# Swapping side chains on a nanobody against a sulfur carrier protein

The surface our nanobody covered ran from an exposed tryptophan with acidic neighbours, across a hydrophobic patch of strand residues, to a pair of prolines near the C-terminal tail. It belonged to the molybdopterin synthase sulfur carrier subunit from Sulfobacillus. Every structure and outcome here was computed, and none was measured in an assay.

The target: MSIMVLFFSFAADRMNARQKLYDLDGTMTVKEFFEKFLVKPLGDPFDAWLFSVNQEWVDGDAQLHDGDEVAVVPPVSGG

The starting nanobody: QVQLVESGGGLVQAGGSLRLSCAASGSTSSIKVTGWYRQAPGKQRELVAAITSDGGTFYADSVKGRFTLSRDNAKNTVYLQMNSLKPEDTAVYYCNVYRGSNYWGQGTQVTVSS

Here is the predicted structure of the unmutated complex.
Amino acid sequence: MSIMVLFFSFAADRMNARQKLYDLDGTMTVKEFFEKFLVKPLGDPFDAWLFSVNQEWVDGDAQLHDGDEVAVVPPVSGG
Amino acid sequence: QVQLVESGGGLVQAGGSLRLSCAASGSTSSIKVTGWYRQAPGKQRELVAAITSDGGTFYADSVKGRFTLSRDNAKNTVYLQMNSLKPEDTAVYYCNVYRGSNYWGQGTQVTVSS
């Protein structure tokens, strides 16, 4: 299955890309995808990020499907 | 069980300003994220800005520096201040909240004339 992942703000800088296509060997959740493919290059744990799938916010348990568009959004604390 | 009402849209000249409001009612105590999306005719809906319950903010590159989020917790209202508006900002703007599920407003039209 294939998904398109959009990287916003400094996530794009860390990935050196605004978007990337991933070919996956089967179904997985957003959290499983993050831990397998994103945690190392992004450098922050899952809970530091917001995720949307097809322009709707999701938690880590959301299942990914072929053709999904996943956004990785890093909110900046005002502190 | 969250209801959202957007307001503040309208017609404005390029370079002008508008302030959108998103008033939430119902079970608002555990809202994790409030976001603004927009959809221009013939285009996909896109994320514009978001604010988290702890005050973290996000802005799309196309609006950064021009749009500002703020929140009034006493009114359960999130505001989007839109300055230096361009014709490209013309869209229906939707408020969205995440509280275990996504809740959407009905949208407010913003039209920026050149």

Numbering ran sequentially along each chain, with no antibody scheme. At the start, binder V33, L47, A50, N96, Y98 and N102 surrounded target W57, while binder T52, T57 and F58 lay toward the tail. Each mutant was compared with the best design so far, the parent sequence.

## T57I and N102D

Honestly, the T57I and N102D mutant looked like a large step backward in the prediction, with no reliable placement on the target. Binder T57 had made a backbone hydrogen bond with target V76, and N102 in CDR3 had rested against target E56 and W57. Aspartate may have repelled that glutamate, but this mutant could not separate the swaps.

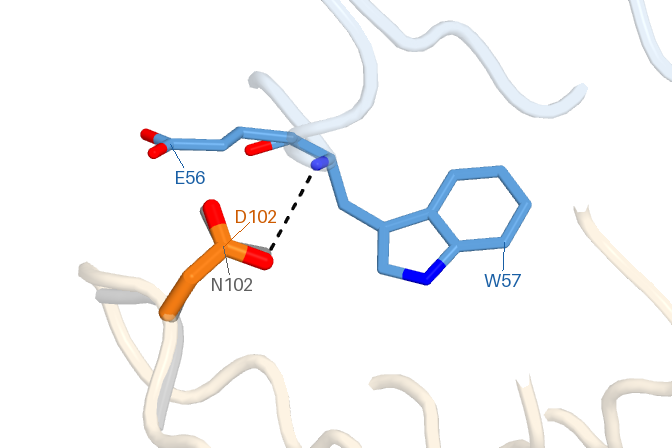
N102D beside target E56 and W57, with the old side chain gray, the new one orange and target residues blue. Dashes in these pictures mark polar contacts in a single prediction; the text goes by what most predictions agree on, which may be fewer bonds.

## G56R

Carrying G56R, the binder was predicted to attach more firmly. The CDR2 glycine had only grazed target P75, V76 and S77. Arginine lay against P75 and V76 and hydrogen-bonded to the backbone of target A48, apparently using both its long nonpolar stem and its polar tip. This became the parent sequence.

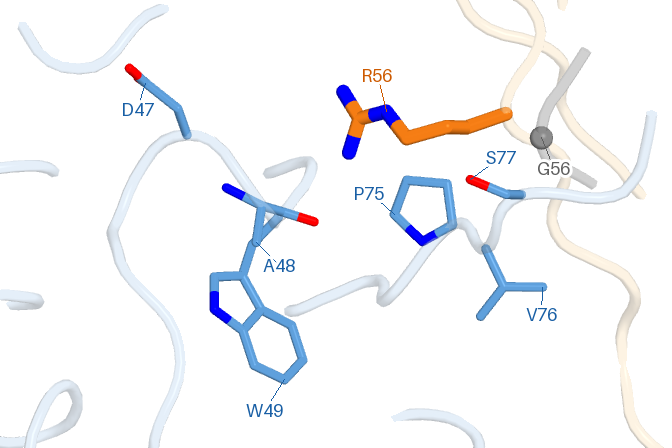
G56R among target D47, A48, W49 and P75 to S77.

## F58L and N96D

Our model estimated that F58L with N96D greatly diminished binding, and it found no convincing complex. Binder F58 had covered target F8, V73 and P74, while N96 had hydrogen-bonded to target W57. A smaller hydrophobic group, a new negative charge or both could have been responsible.

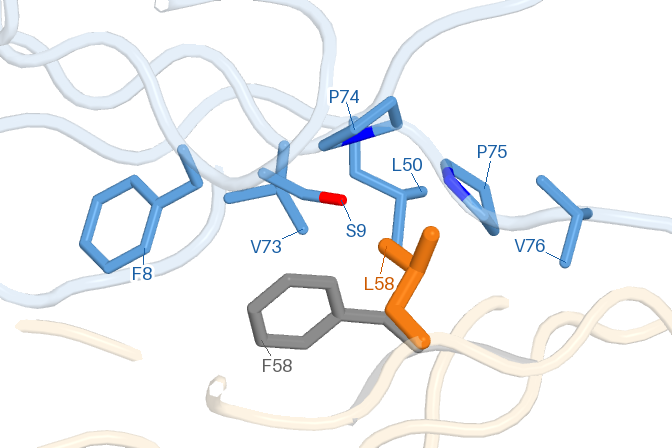
F58L laid onto the earlier design's pose, near target F8, V73 and P74.

## K32T

For K32T, the computed verdict was an improved binder. The CDR1 lysine had formed a salt bridge with target D59, whereas threonine made no lasting contact. The contacts did not explain the gain, though that bridge was evidently dispensable. K32T joined G56R in the parent sequence.

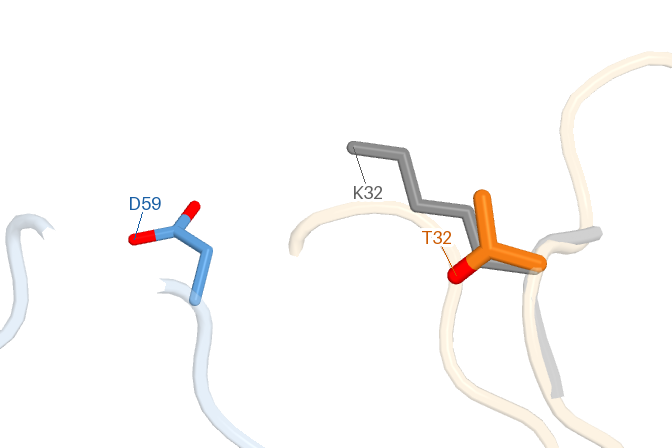
K32T near target D59.

## Y98F

Grafting Y98F onto the parent sequence left its predicted grip about the same. Without the hydroxyl, this CDR3 residue lost its hydrogen bonds to target D59, but the ring lay against target W57, V58 and D59, and binder Y37 gained contact with target Q55. Packing may have made up the difference. The parent sequence kept tyrosine.

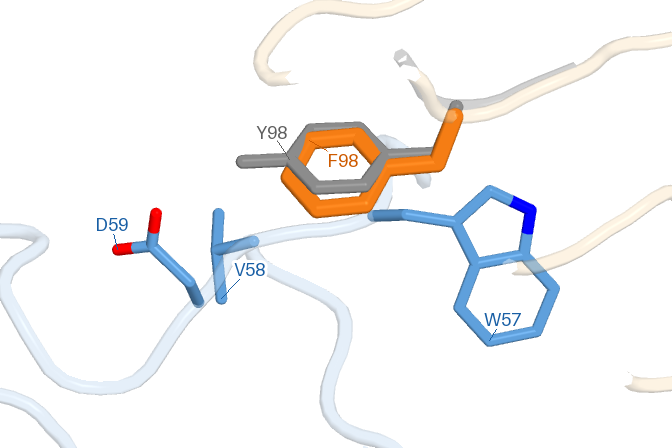
Y98F beside target W57, V58 and D59.

## F58S

The F58S mutant, frankly, looked like a step backward in the model. Phenylalanine had pressed against target F8, V73 and P74, a patch that serine only skimmed. Hydrogen bonds from binder R45 to target Q55 and binder R56 to target A48 also disappeared. A small polar residue probably left too much hydrophobic surface uncovered.

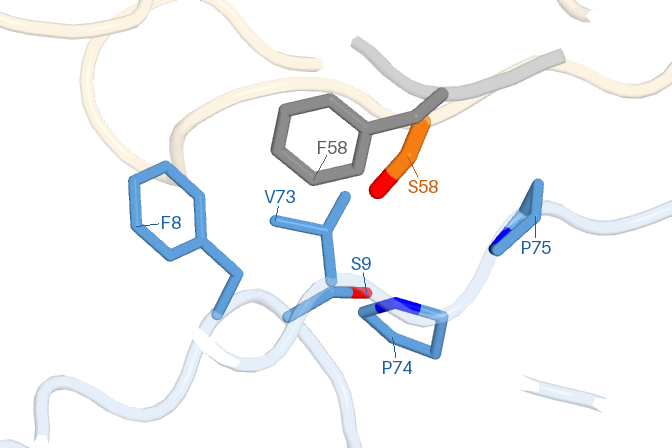
F58S near target F8, S9 and V73 to P75.

## R56K

With R56K, the binder was expected to attach less firmly. Lysine kept the positive charge and the contacts with target P75 and V76, but lost the hydrogen bond to target A48. That suggested that the reach and shape of arginine's tip mattered beyond its charge.

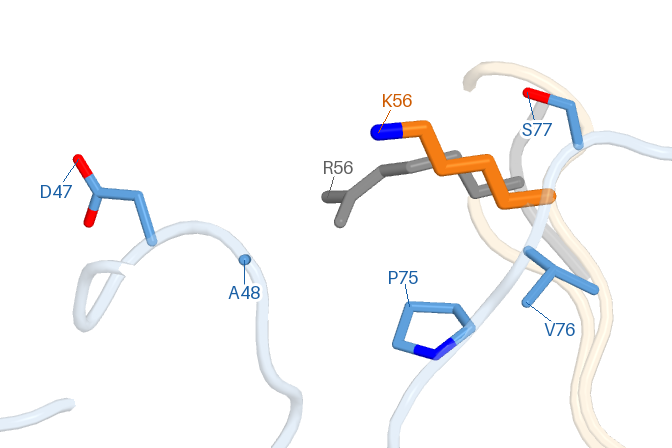
R56K between target A48, P75 and V76.

## R56S

Our model estimated that R56S sharply diminished binding. Serine still touched target P75, but gave up arginine's contacts with target V76 and A48. It was presumably too short to span the gap from the tail to the helix.

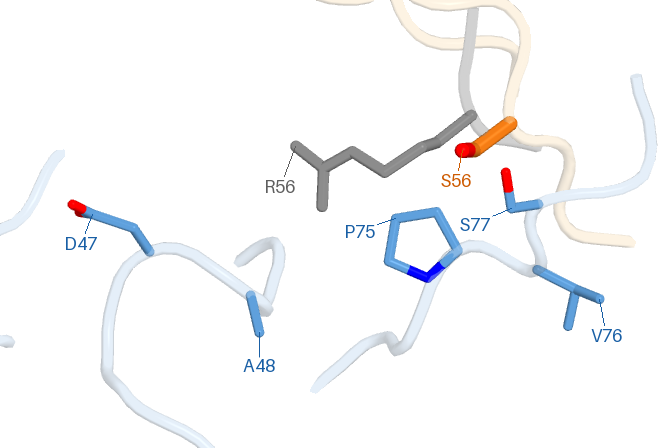
R56S near target A48, P75 and V76.

## T52S and F58W

The predicted verdict on T52S with F58W was a badly impaired binder. Tryptophan retained phenylalanine's contacts and added a hydrogen bond to target S9. Serine, however, lost threonine's hold on target L50 and P75, while binder L47 came off target V73 and binder R56 off target V76. The missing methyl group, the bulkier ring or both may have loosened the fit.

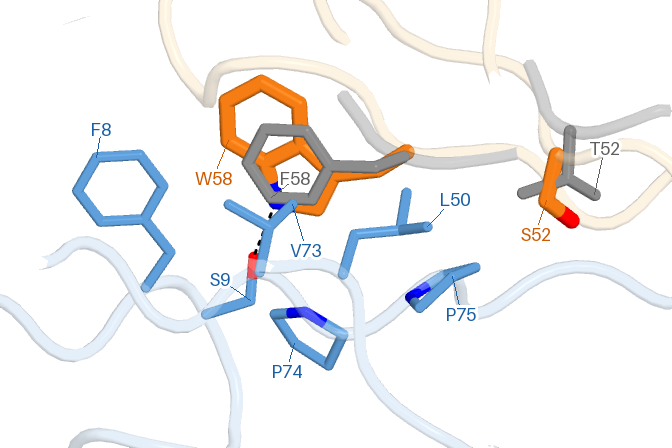
F58W and T52S with target F8, S9, L50 and V73 to P75.

## R56L

Putting R56L into the parent sequence greatly loosened its modelled grip. Leucine lay against target P75, V76 and S77, but its side chain could not replace arginine's hydrogen bond to target A48. Hydrophobic contact with the tail did not seem to be enough.

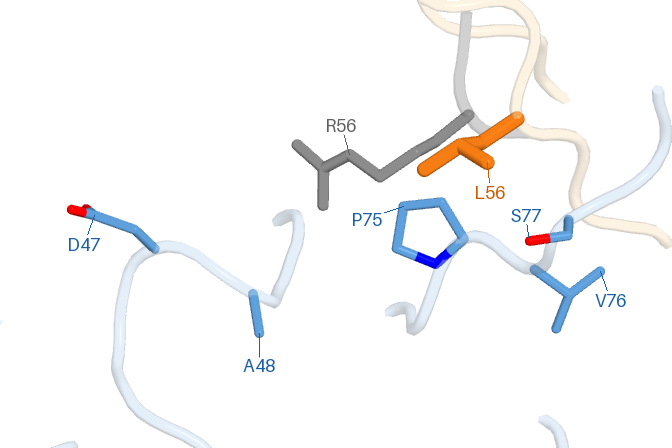
R56L near target A48 and P75 to S77.

## R56K and Y98N

Honestly, the R56K and Y98N mutant looked like a major setback in the calculation, which gave no trustworthy pose. Lysine alone had already cost the bond to target A48. Asparagine probably added to the damage by removing the ring that had covered target W57 and V58.

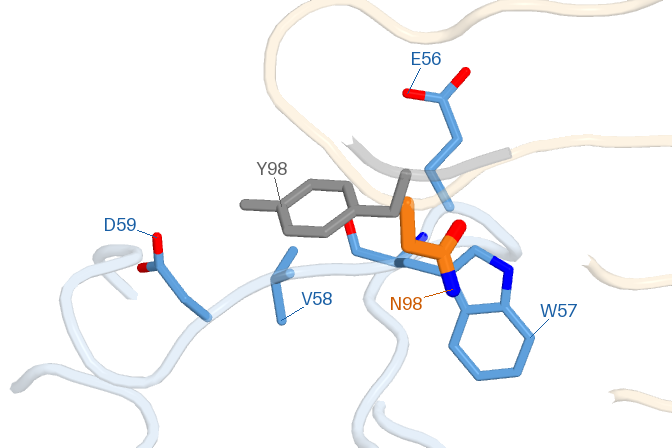
Y98N laid onto the earlier design's pose, beside target E56 to D59.

## T57I

Carrying T57I by itself, the binder was predicted to hold less firmly. The backbone hydrogen bond with target V76 survived, and binder R45 merely changed how it bonded to target Q55. These contacts offered no clear explanation.

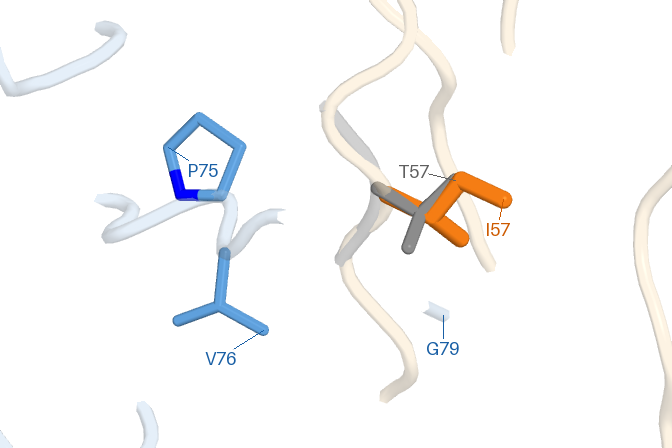
T57I near target P75, V76 and G79.

## N96E

By our model's estimate, N96E severely diminished binding, and no dependable complex emerged. Binder N96 had hydrogen-bonded to target W57. Glutamate brought extra length and a negative charge toward an already acidic loop. The earlier mutant containing N96D was consistent with a charge problem, though it carried another swap.

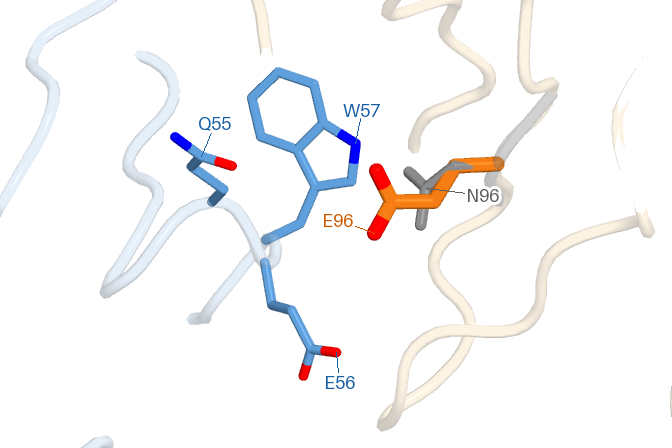
N96E laid onto the earlier design's pose, by target Q55, E56 and W57.

## T52F

For T52F, the computed verdict was a strongly impaired binder, with no settled position on the target. Threonine had fitted against target L50 and P75, where a phenyl ring probably had too little room.

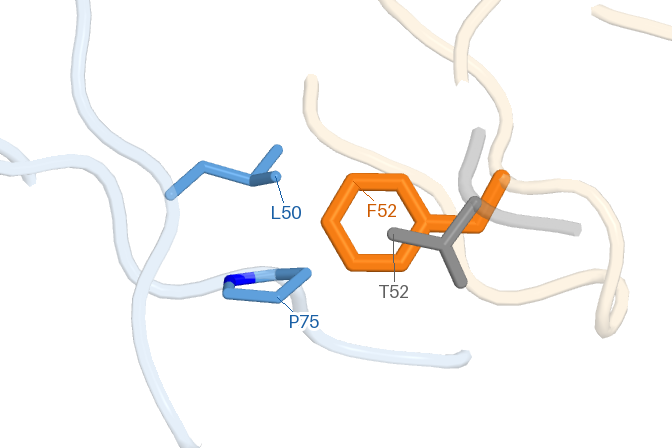
T52F beside target L50 and P75.

## V33F and Y98L

Adding V33F and Y98L to the parent sequence drastically weakened its predicted grip and left the pose uncertain. Binder V33 had touched target L50 and W57, and Y98 had spanned target W57 to D59. Crowding from phenylalanine and loss of tyrosine's reach were both plausible causes.

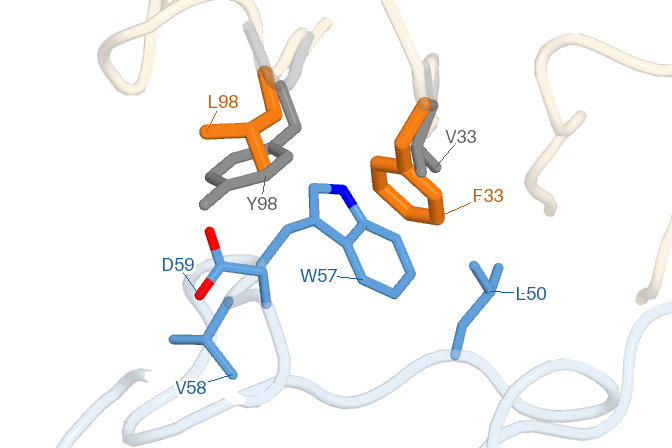
Y98L and V33F laid onto the earlier design's pose, with target L50 and W57 to D59.

## T57V

The T57V mutant looked like a big step backward in the model. Valine kept the backbone bond with target V76 and touched target G79, while binder F58 lost contact with target P74. Since valine resembles threonine in shape and isoleucine had also fared worse, the hydroxyl may have mattered, although no target contact showed how.

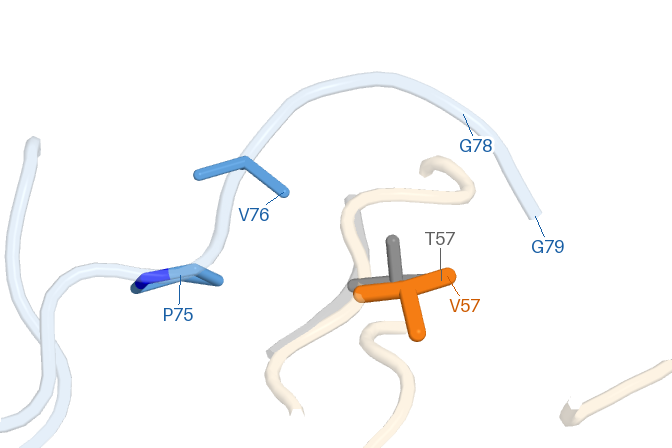
T57V near target P75, V76, G78 and G79.

## T52V and Y98K

Carrying T52V and Y98K, the binder was predicted to attach more firmly. Valine kept threonine's contacts with target L50 and P75, offering a wholly nonpolar group of similar size. Lysine still lay along target W57 and V58, and replaced tyrosine's hydrogen bonds to target D59 with a salt bridge. Binder Y37 and L47 also gained contacts with target Q55 and F8, respectively. Neither swap was tested alone, so neither could take the credit. Both were kept.

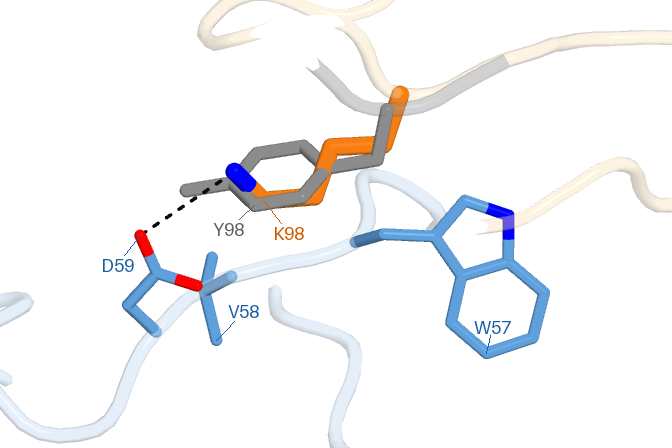
Y98K beside target W57, V58 and D59.

## K32T, T52V, G56R and Y98K together

That mutant was the best design overall. It was predicted to bind far better than the start, with a confidently modelled interface.

The final nanobody: QVQLVESGGGLVQAGGSLRLSCAASGSTSSITVTGWYRQAPGKQRELVAAIVSDGRTFYADSVKGRFTLSRDNAKNTVYLQMNSLKPEDTAVYYCNVKRGSNYWGQGTQVTVSS

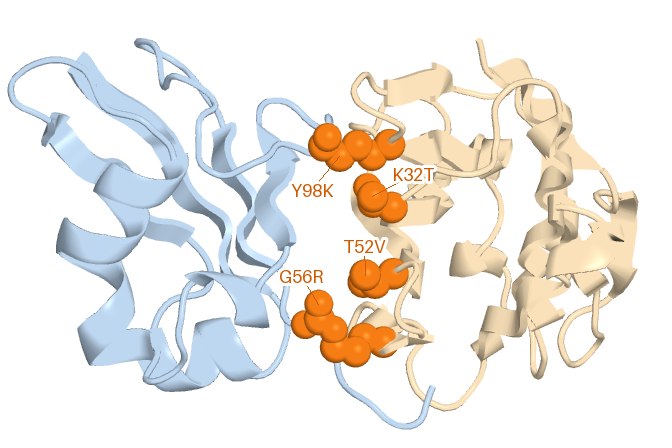
The final complex, with the target pale blue, the binder pale orange and the side chains from K32T, T52V, G56R and Y98K as orange spheres.

So what did this target want? Around target W57, the predictions favored a cradle of binder V33, Y37, L47 and A50, with neutral hydrogen-bonding asparagines at 96 and 102. Binder position 98 suited a side chain long enough to cover target W57 and V58, either an aromatic ring or, alongside V52, a lysine reaching target D59. At binder position 32, threonine was preferred to lysine despite the lost salt bridge.

Toward the tail, the predictions favored a compact branched residue at binder position 52, arginine at 56 to link the target's helix and tail, threonine at 57 and phenylalanine at 58. They argued against an acid at 96, a bulky ring at 52, lysine, serine or leucine at 56, valine or isoleucine at 57, and a small polar residue at 58.